Interviewer: The target is a periplasmic heavy metal sensor from Desulfofervidus auxilii, possibly just one domain of it: MLLICVLATMSISWGESFRTFKDVKKQVITLRNWELMQEFNLEGERATEVFNILKKYDDEREKILVKRRQILKNLKEKVENPAIPEEELTKLIKEVKEIDAQLAELKGKEIKALSKVFSIREIGKYVLFMERFPRMMREALRMHRMQKRGLEDK

The starting binder is: MDLEELFEIFEKLVDLIAKGDNKEMAKYIEENMDPNHRKIANAMVKSLFEDLEYFTSDDNVDDSLDFILKIVF

Where do they meet?

Designer: The binder's four helices lie against a largely helical site. Helices 1 and 2 cover target T30, W34 and F51, while helices 3 and 4 reach target V28, M137, L141 and R145. All structures and outcomes here are computed predictions, not measurements. Each trial edits the baseline, the best binder so far.

Interviewer: Take D62R. Binder D62, in helix 4, forms a salt bridge with target R145. Is predicted binding weaker or stronger?

Designer: Much weaker, and the model cannot place the variant confidently. A positive charge facing R145 probably turns attraction into repulsion. The baseline stays.

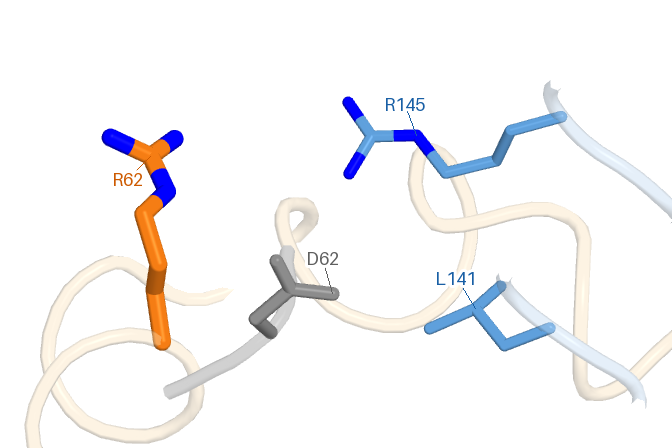
D62R laid onto the earlier pose near L141 and R145, with the old side chain gray, the new one orange and target residues blue. Throughout, dashed lines are the polar contacts of just the one model drawn; a bond that most other predictions lack is treated as absent in the text.

Interviewer: In helix 3, L48 touches target Q27, V28 and M137, with a backbone hydrogen bond to Q27. In helix 4, F67 touches target L65, V66 and R69. Could L48I with F67R weaken the interaction?

Designer: Unlikely; they should strengthen it, and both are kept. I48 loses the hydrogen bond but adds target L31, while R67 lies against target F21 and R69. Better packing may outweigh the like charges, though neither edit is isolated.

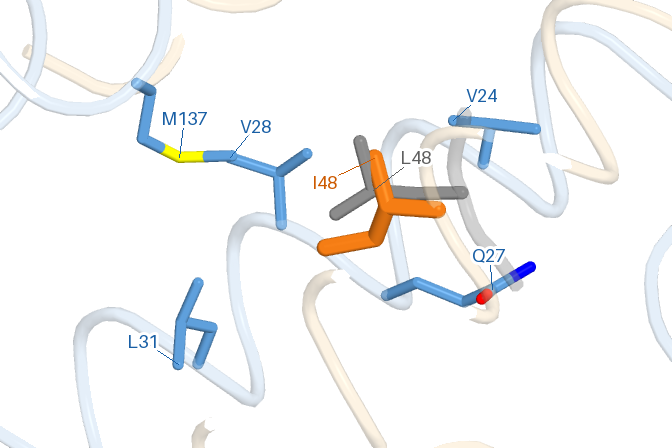
L48I among target V24, Q27, V28, L31 and M137.

Interviewer: F7, in helix 1, has no steady target contact, and D62 has its salt bridge. Do F7S and D62I make a better binder?

Designer: No, it is predicted to be no different, so neither stays. S7 makes no steady contact, and I62 only grazes target L141 and R145. The bridge seems dispensable, which suggests arginine's problem was repulsion.

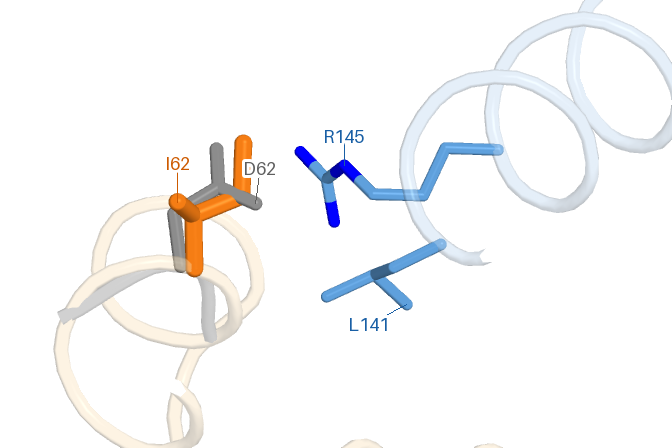
D62I beside target L141 and R145.

Interviewer: In helix 3, F49 rests on target M137, A140, L141 and H144, and Y54 on target R19. Would F49L with Y54E bind better or worse?

Designer: About the same in the model, so the baseline holds. L49 keeps all but M137, and E54 loses R19. Apparently neither ring is essential.

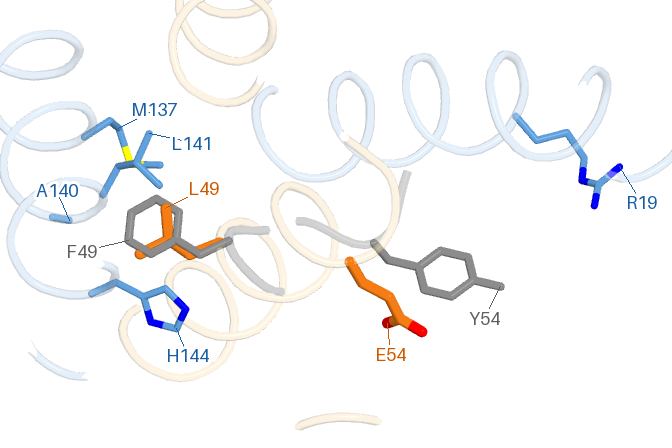
F49L and Y54E with target R19, M137, A140, L141 and H144.

Interviewer: I17, in helix 1, touches target K26, I29 and T30. D58, in helix 4, holds target R145 by a salt bridge and a backbone hydrogen bond. Up, down or flat for I17V with D58E?

Designer: Predicted binding goes up, and both carry forward. Each keeps its partners, and binder V14 gains target T30. Such similar contacts don't really explain the gain.

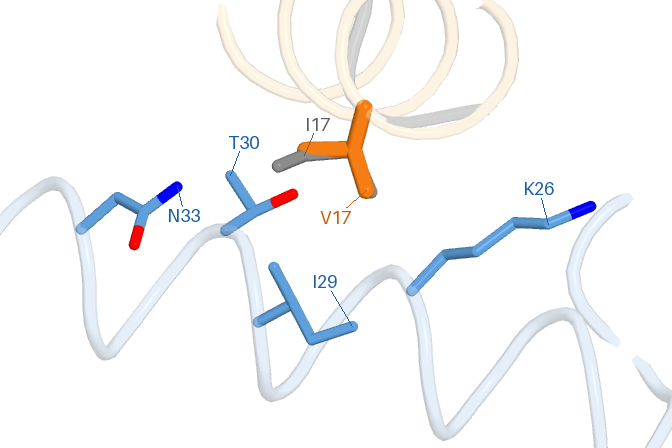
I17V near target K26, I29, T30 and N33.

Interviewer: Binder L65, in helix 4, touches target M137 and L141. The terminal F73 touches target R32, F129, M130, F133 and P134. Is L65Y with F73L an improvement?

Designer: No, a large predicted step backward, and both are dropped. Y65 trades L141 for target R138. L73 retains M130 and P134 and adds a backbone hydrogen bond to target K107. Tyrosine may fit poorly in leucine's hydrophobic spot, but either edit could contribute.

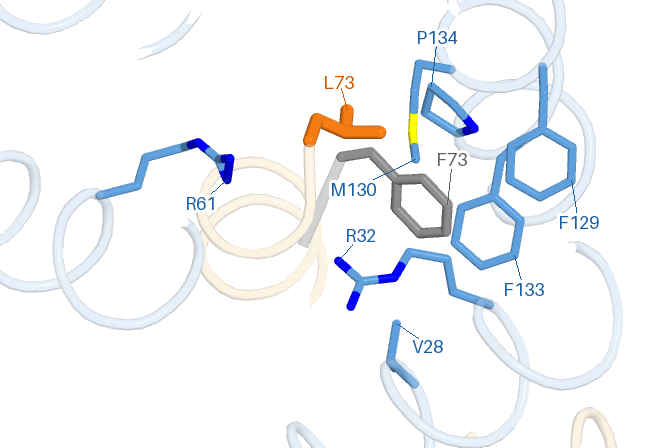
F73L with target V28, R32, R61, F129, M130, F133 and P134.

Interviewer: Now F7L with N22R. F7 lacks steady contacts, while N22, in helix 2, touches target F51 and hydrogen-bonds to its backbone and to target N52. Weaker or stronger?

Designer: Far weaker, by prediction, so neither is kept. L7 still has no steady contact. R22 shifts toward target T48 and loses both original hydrogen bonds, the likelier cause, since a long arginine cannot copy asparagine's compact geometry.

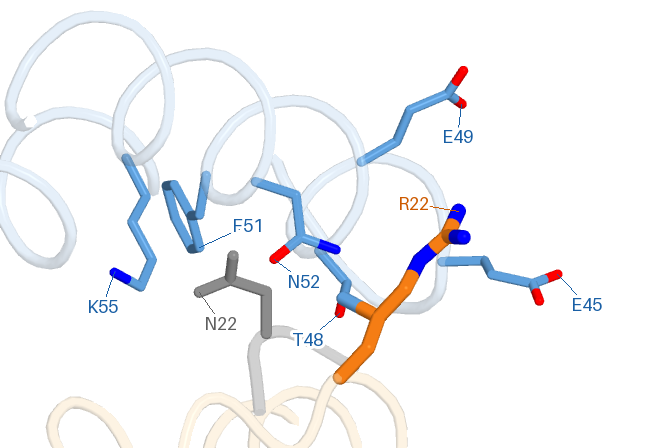
N22R near target E45, T48, E49, F51, N52 and K55.

Interviewer: Binder F49 and L65 share target M137 and L141, and D51, in helix 3, hydrogen-bonds to target Q27. Could F49Y, D51N and L65M weaken binding?

Designer: Yes, they likely do, and the baseline stays. N51 and M65 keep their partners, but Y49 loses target M137 and A140. Its hydroxyl may suit that nonpolar patch poorly, though the blame can't be separated.

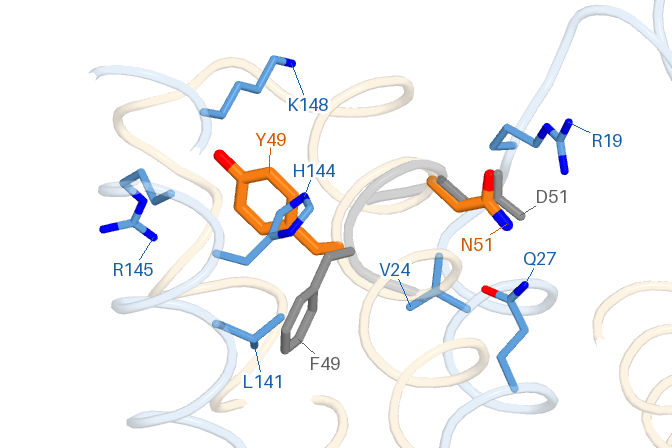
F49Y and D51N with target R19, V24, Q27, L141, H144, R145 and K148.

Interviewer: H37, in helix 3, touches target W34 and Q38, with a backbone hydrogen bond to W34. F73 covers the patch around target F133. Do H37A and F73A make a better binder?

Designer: No, the prediction is about level, and neither is adopted. A37 retains W34, and A73 only target P134. Binder L69 picks up F133, perhaps compensating for the missing ring.

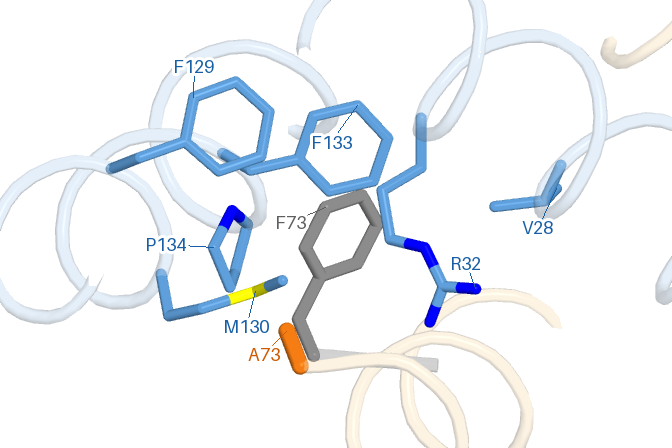
F73A with target V28, R32, F129, M130, F133 and P134.

Interviewer: F10, in helix 1, lies against target Q27 and T30. Would F10M bind better or worse?

Designer: Neither, the model says, so F10 stays. Methionine makes no steady target contact, suggesting the ring's packing contributes little.

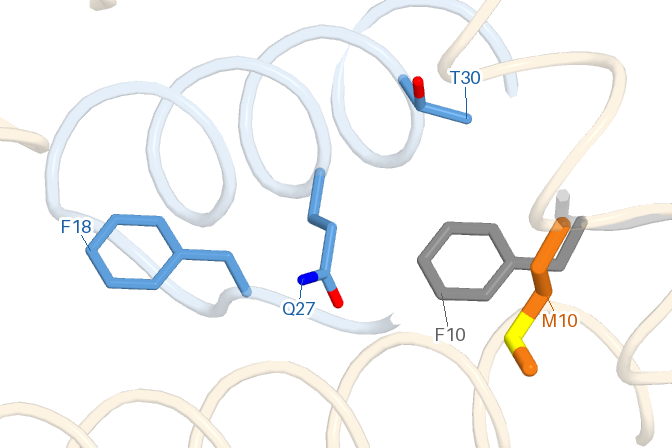
F10M near target F18, Q27 and T30.

Interviewer: Binder M33, in the loop after helix 2, touches target W34, M37 and Q38. Up, down or flat for M33R?

Designer: Up, as predicted binding goes, and it joins the baseline. R33 gives up that packing and hydrogen-bonds to the backbone of target L42. A long hydrogen-bond donor seems to suit this loop, which also carries the acidic target E43.

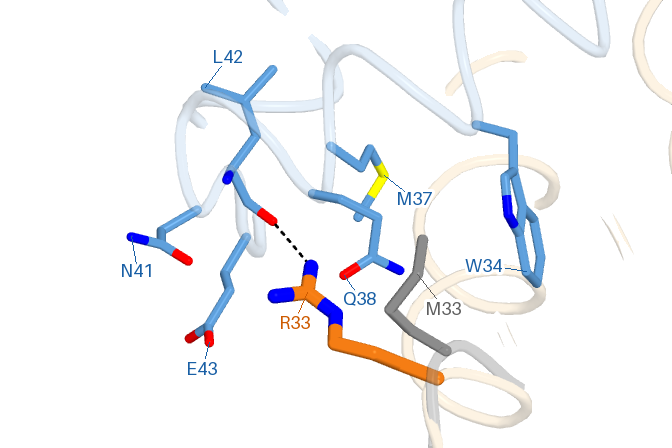
M33R with target W34, M37, Q38, N41, L42 and E43.

Interviewer: M25, in helix 2, touches target N33 and F51. D51 bonds to target Q27, and F73 covers the target F133 patch. Are M25L, D51N and F73A an improvement?

Designer: Yes, a predicted improvement, and all are kept. L25 holds F51, N51 adds a hydrogen bond to target R19, and A73 touches only P134. Binder A26 and I29 regain target A47 and F51, so helix 2 may sit better. No single edit can claim the credit.

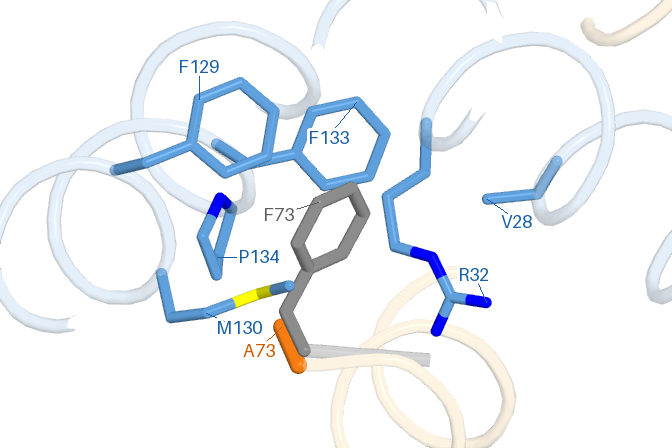
F73A beside target V28, R32, F129, M130, F133 and P134.

Interviewer: N22 bonds to target F51 and N52. In helix 3, R38 forms a salt bridge with target E35, and M44 touches target T30, L31 and W34. Weaker or stronger with N22I, R38I and M44A?

Designer: Much weaker in the prediction, so all are discarded. I22 packs without hydrogen bonds, I38 loses E35, and A44 keeps only L31. Any of these losses could matter.

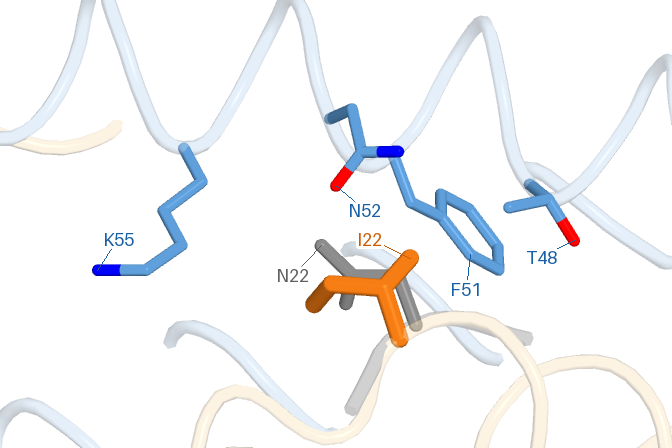
N22I near target T48, F51, N52 and K55.

Interviewer: A26, in helix 2, sits against target A47 and F51. Could A26E weaken the interaction?

Designer: Yes, it likely weakens it greatly, so alanine stays. E26 leaves F51, touches target M37, E43 and A47, and hydrogen-bonds to the backbone of target G44. Despite the extra contacts, it probably crowds a tight spot and puts acid beside acid.

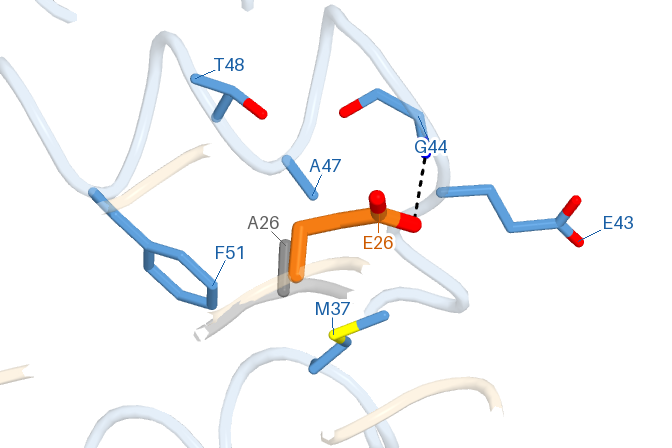
A26E with target M37, E43, G44, A47, T48 and F51.

Interviewer: In helix 3, I40 touches target W34 and L52 touches target V24. Do I40L and L52Y make a better binder?

Designer: No, a worse one by prediction, and the baseline holds. Both keep their partners, and Y52 adds target L141. However, binder R33 and H37 lose interactions with W34, so either new shape may unsettle that region.

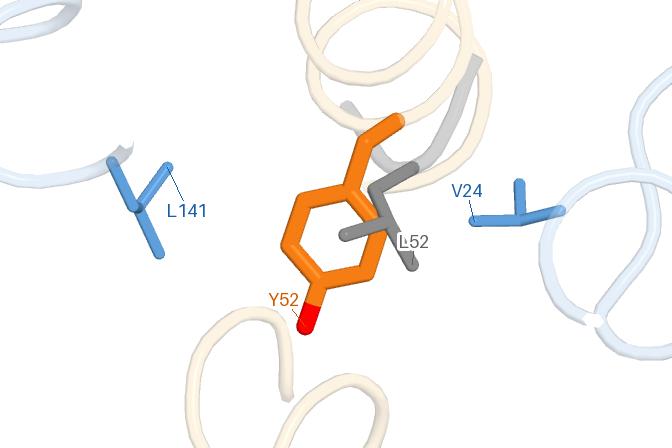
L52Y beside target V24 and L141.

Interviewer: Y54 rests on target R19, and R67 on target F21 and the like-charged R69. Would Y54D with R67Y bind better or worse?

Designer: About the same, as modelled, so neither stays. D54 loses R19, while Y67 keeps both partners and adds target L65. Removing the charge clash brings no net gain here, so position 67 may be permissive.

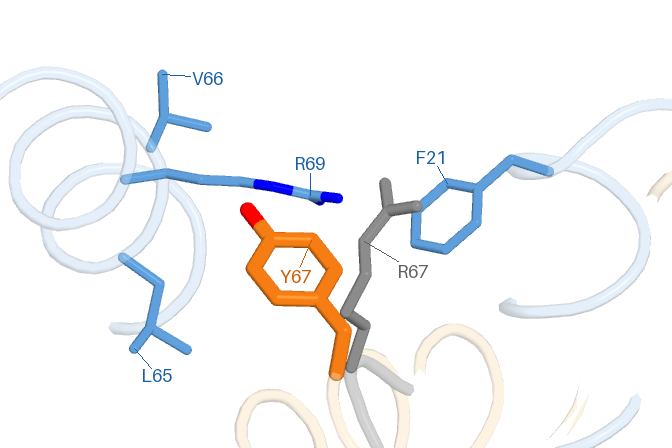
R67Y with target F21, L65, V66 and R69.

Interviewer: H37 now has a network of hydrogen bonds with target W34 and also touches target Q38. Up, down or flat for H37V?

Designer: The prediction goes down, so histidine stays. V37 keeps the packing and its backbone bond but loses the side-chain bonds. Alanine was tolerated alongside F73A on an earlier baseline, so those bonds may matter only now, or valine's branching may suit the helix poorly.

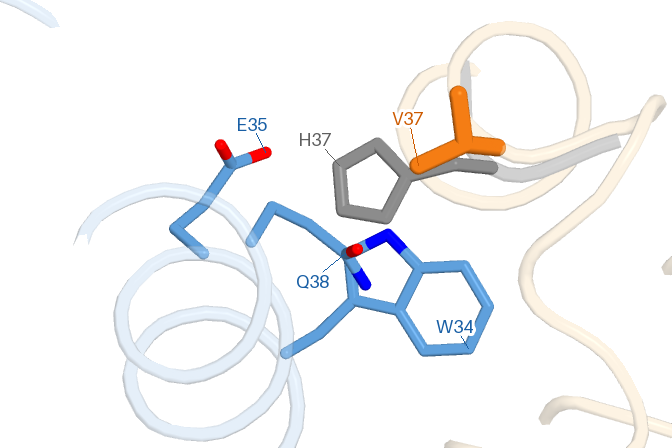
H37V near target W34, E35 and Q38.

Interviewer: L25 touches target F51, and Y54 target R19. Is L25Y with Y54Q an improvement?

Designer: No, it is predicted to be a major step backward, and is dropped. Q54 loses R19, as earlier tolerated replacements did, so suspicion falls on Y25. It adds target N33 and a hydrogen bond to target T30's backbone, but its bulk may be what pushes binder I29 off F51.

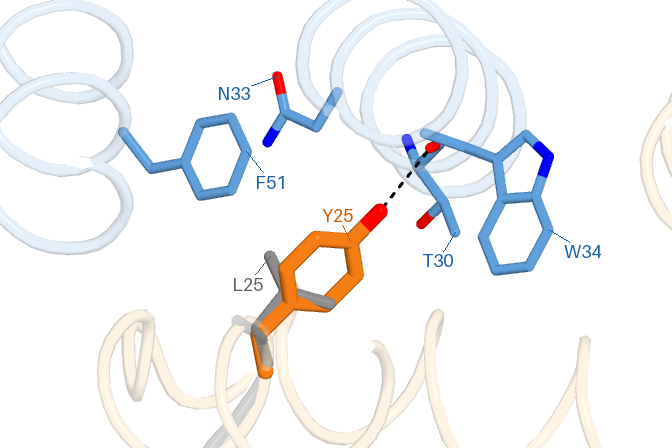
L25Y with target T30, N33, W34 and F51.

Interviewer: F49 covers the target A140 patch, V61 in helix 4 touches target L141, and A73 touches target P134. Weaker or stronger with F49I, V61A and A73V?

Designer: Neither, by prediction, so the baseline stands. I49 loses only target M137, A61 keeps L141, and V73 adds target M130 and a backbone hydrogen bond to target K107. These positions seem to accept varied nonpolar side chains.

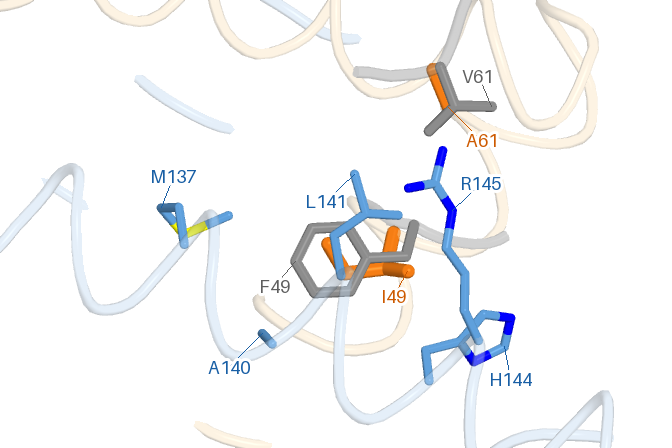
F49I and V61A with target M137, A140, L141, H144 and R145.

Interviewer: Which design comes out best overall?

Designer: The one carrying I17V, M25L, M33R, L48I, D51N, D58E, F67R and F73A. It has a confidently modelled interface and is predicted to bind far better than the start: MDLEELFEIFEKLVDLVAKGDNKELAKYIEENRDPNHRKIANAMVKSIFENLEYFTSEDNVDDSLDRILKIVA

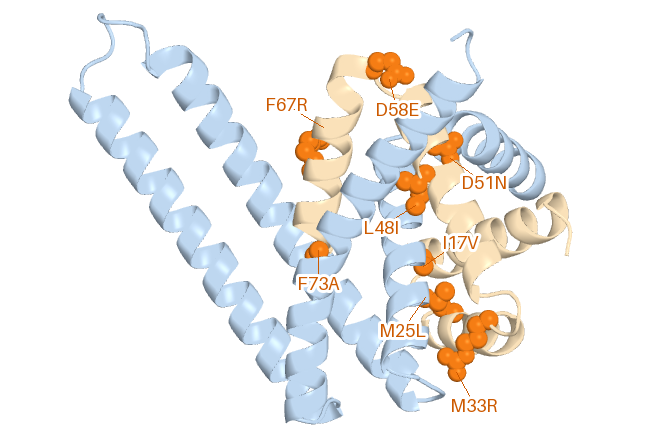
The final complex, target pale blue and binder pale orange, with side chains that differ from the start as orange spheres.

Interviewer: What does this target want from a binder?

Designer: The predictions favor a close fit around target F51, with binder N22 for hydrogen bonds, a moderate hydrophobic residue at 25 and a small one at 26. Around target W34, they favor H37 and R33, which finally forms a salt bridge with target E43. Nonpolar binder residues at 44, 48, 49 and 65 cover target L31, M137 and L141, though grouped edits leave their individual weight uncertain. Binder positions 10, 54, 67 and 73 look more forgiving.

They disfavor arginine at binder 62, glutamate at 26 and valine at 37, and, less certainly, replacing N22 or putting tyrosine at 25, 49, 52 or 65. Matching shape and charge seems to count for more than adding contacts.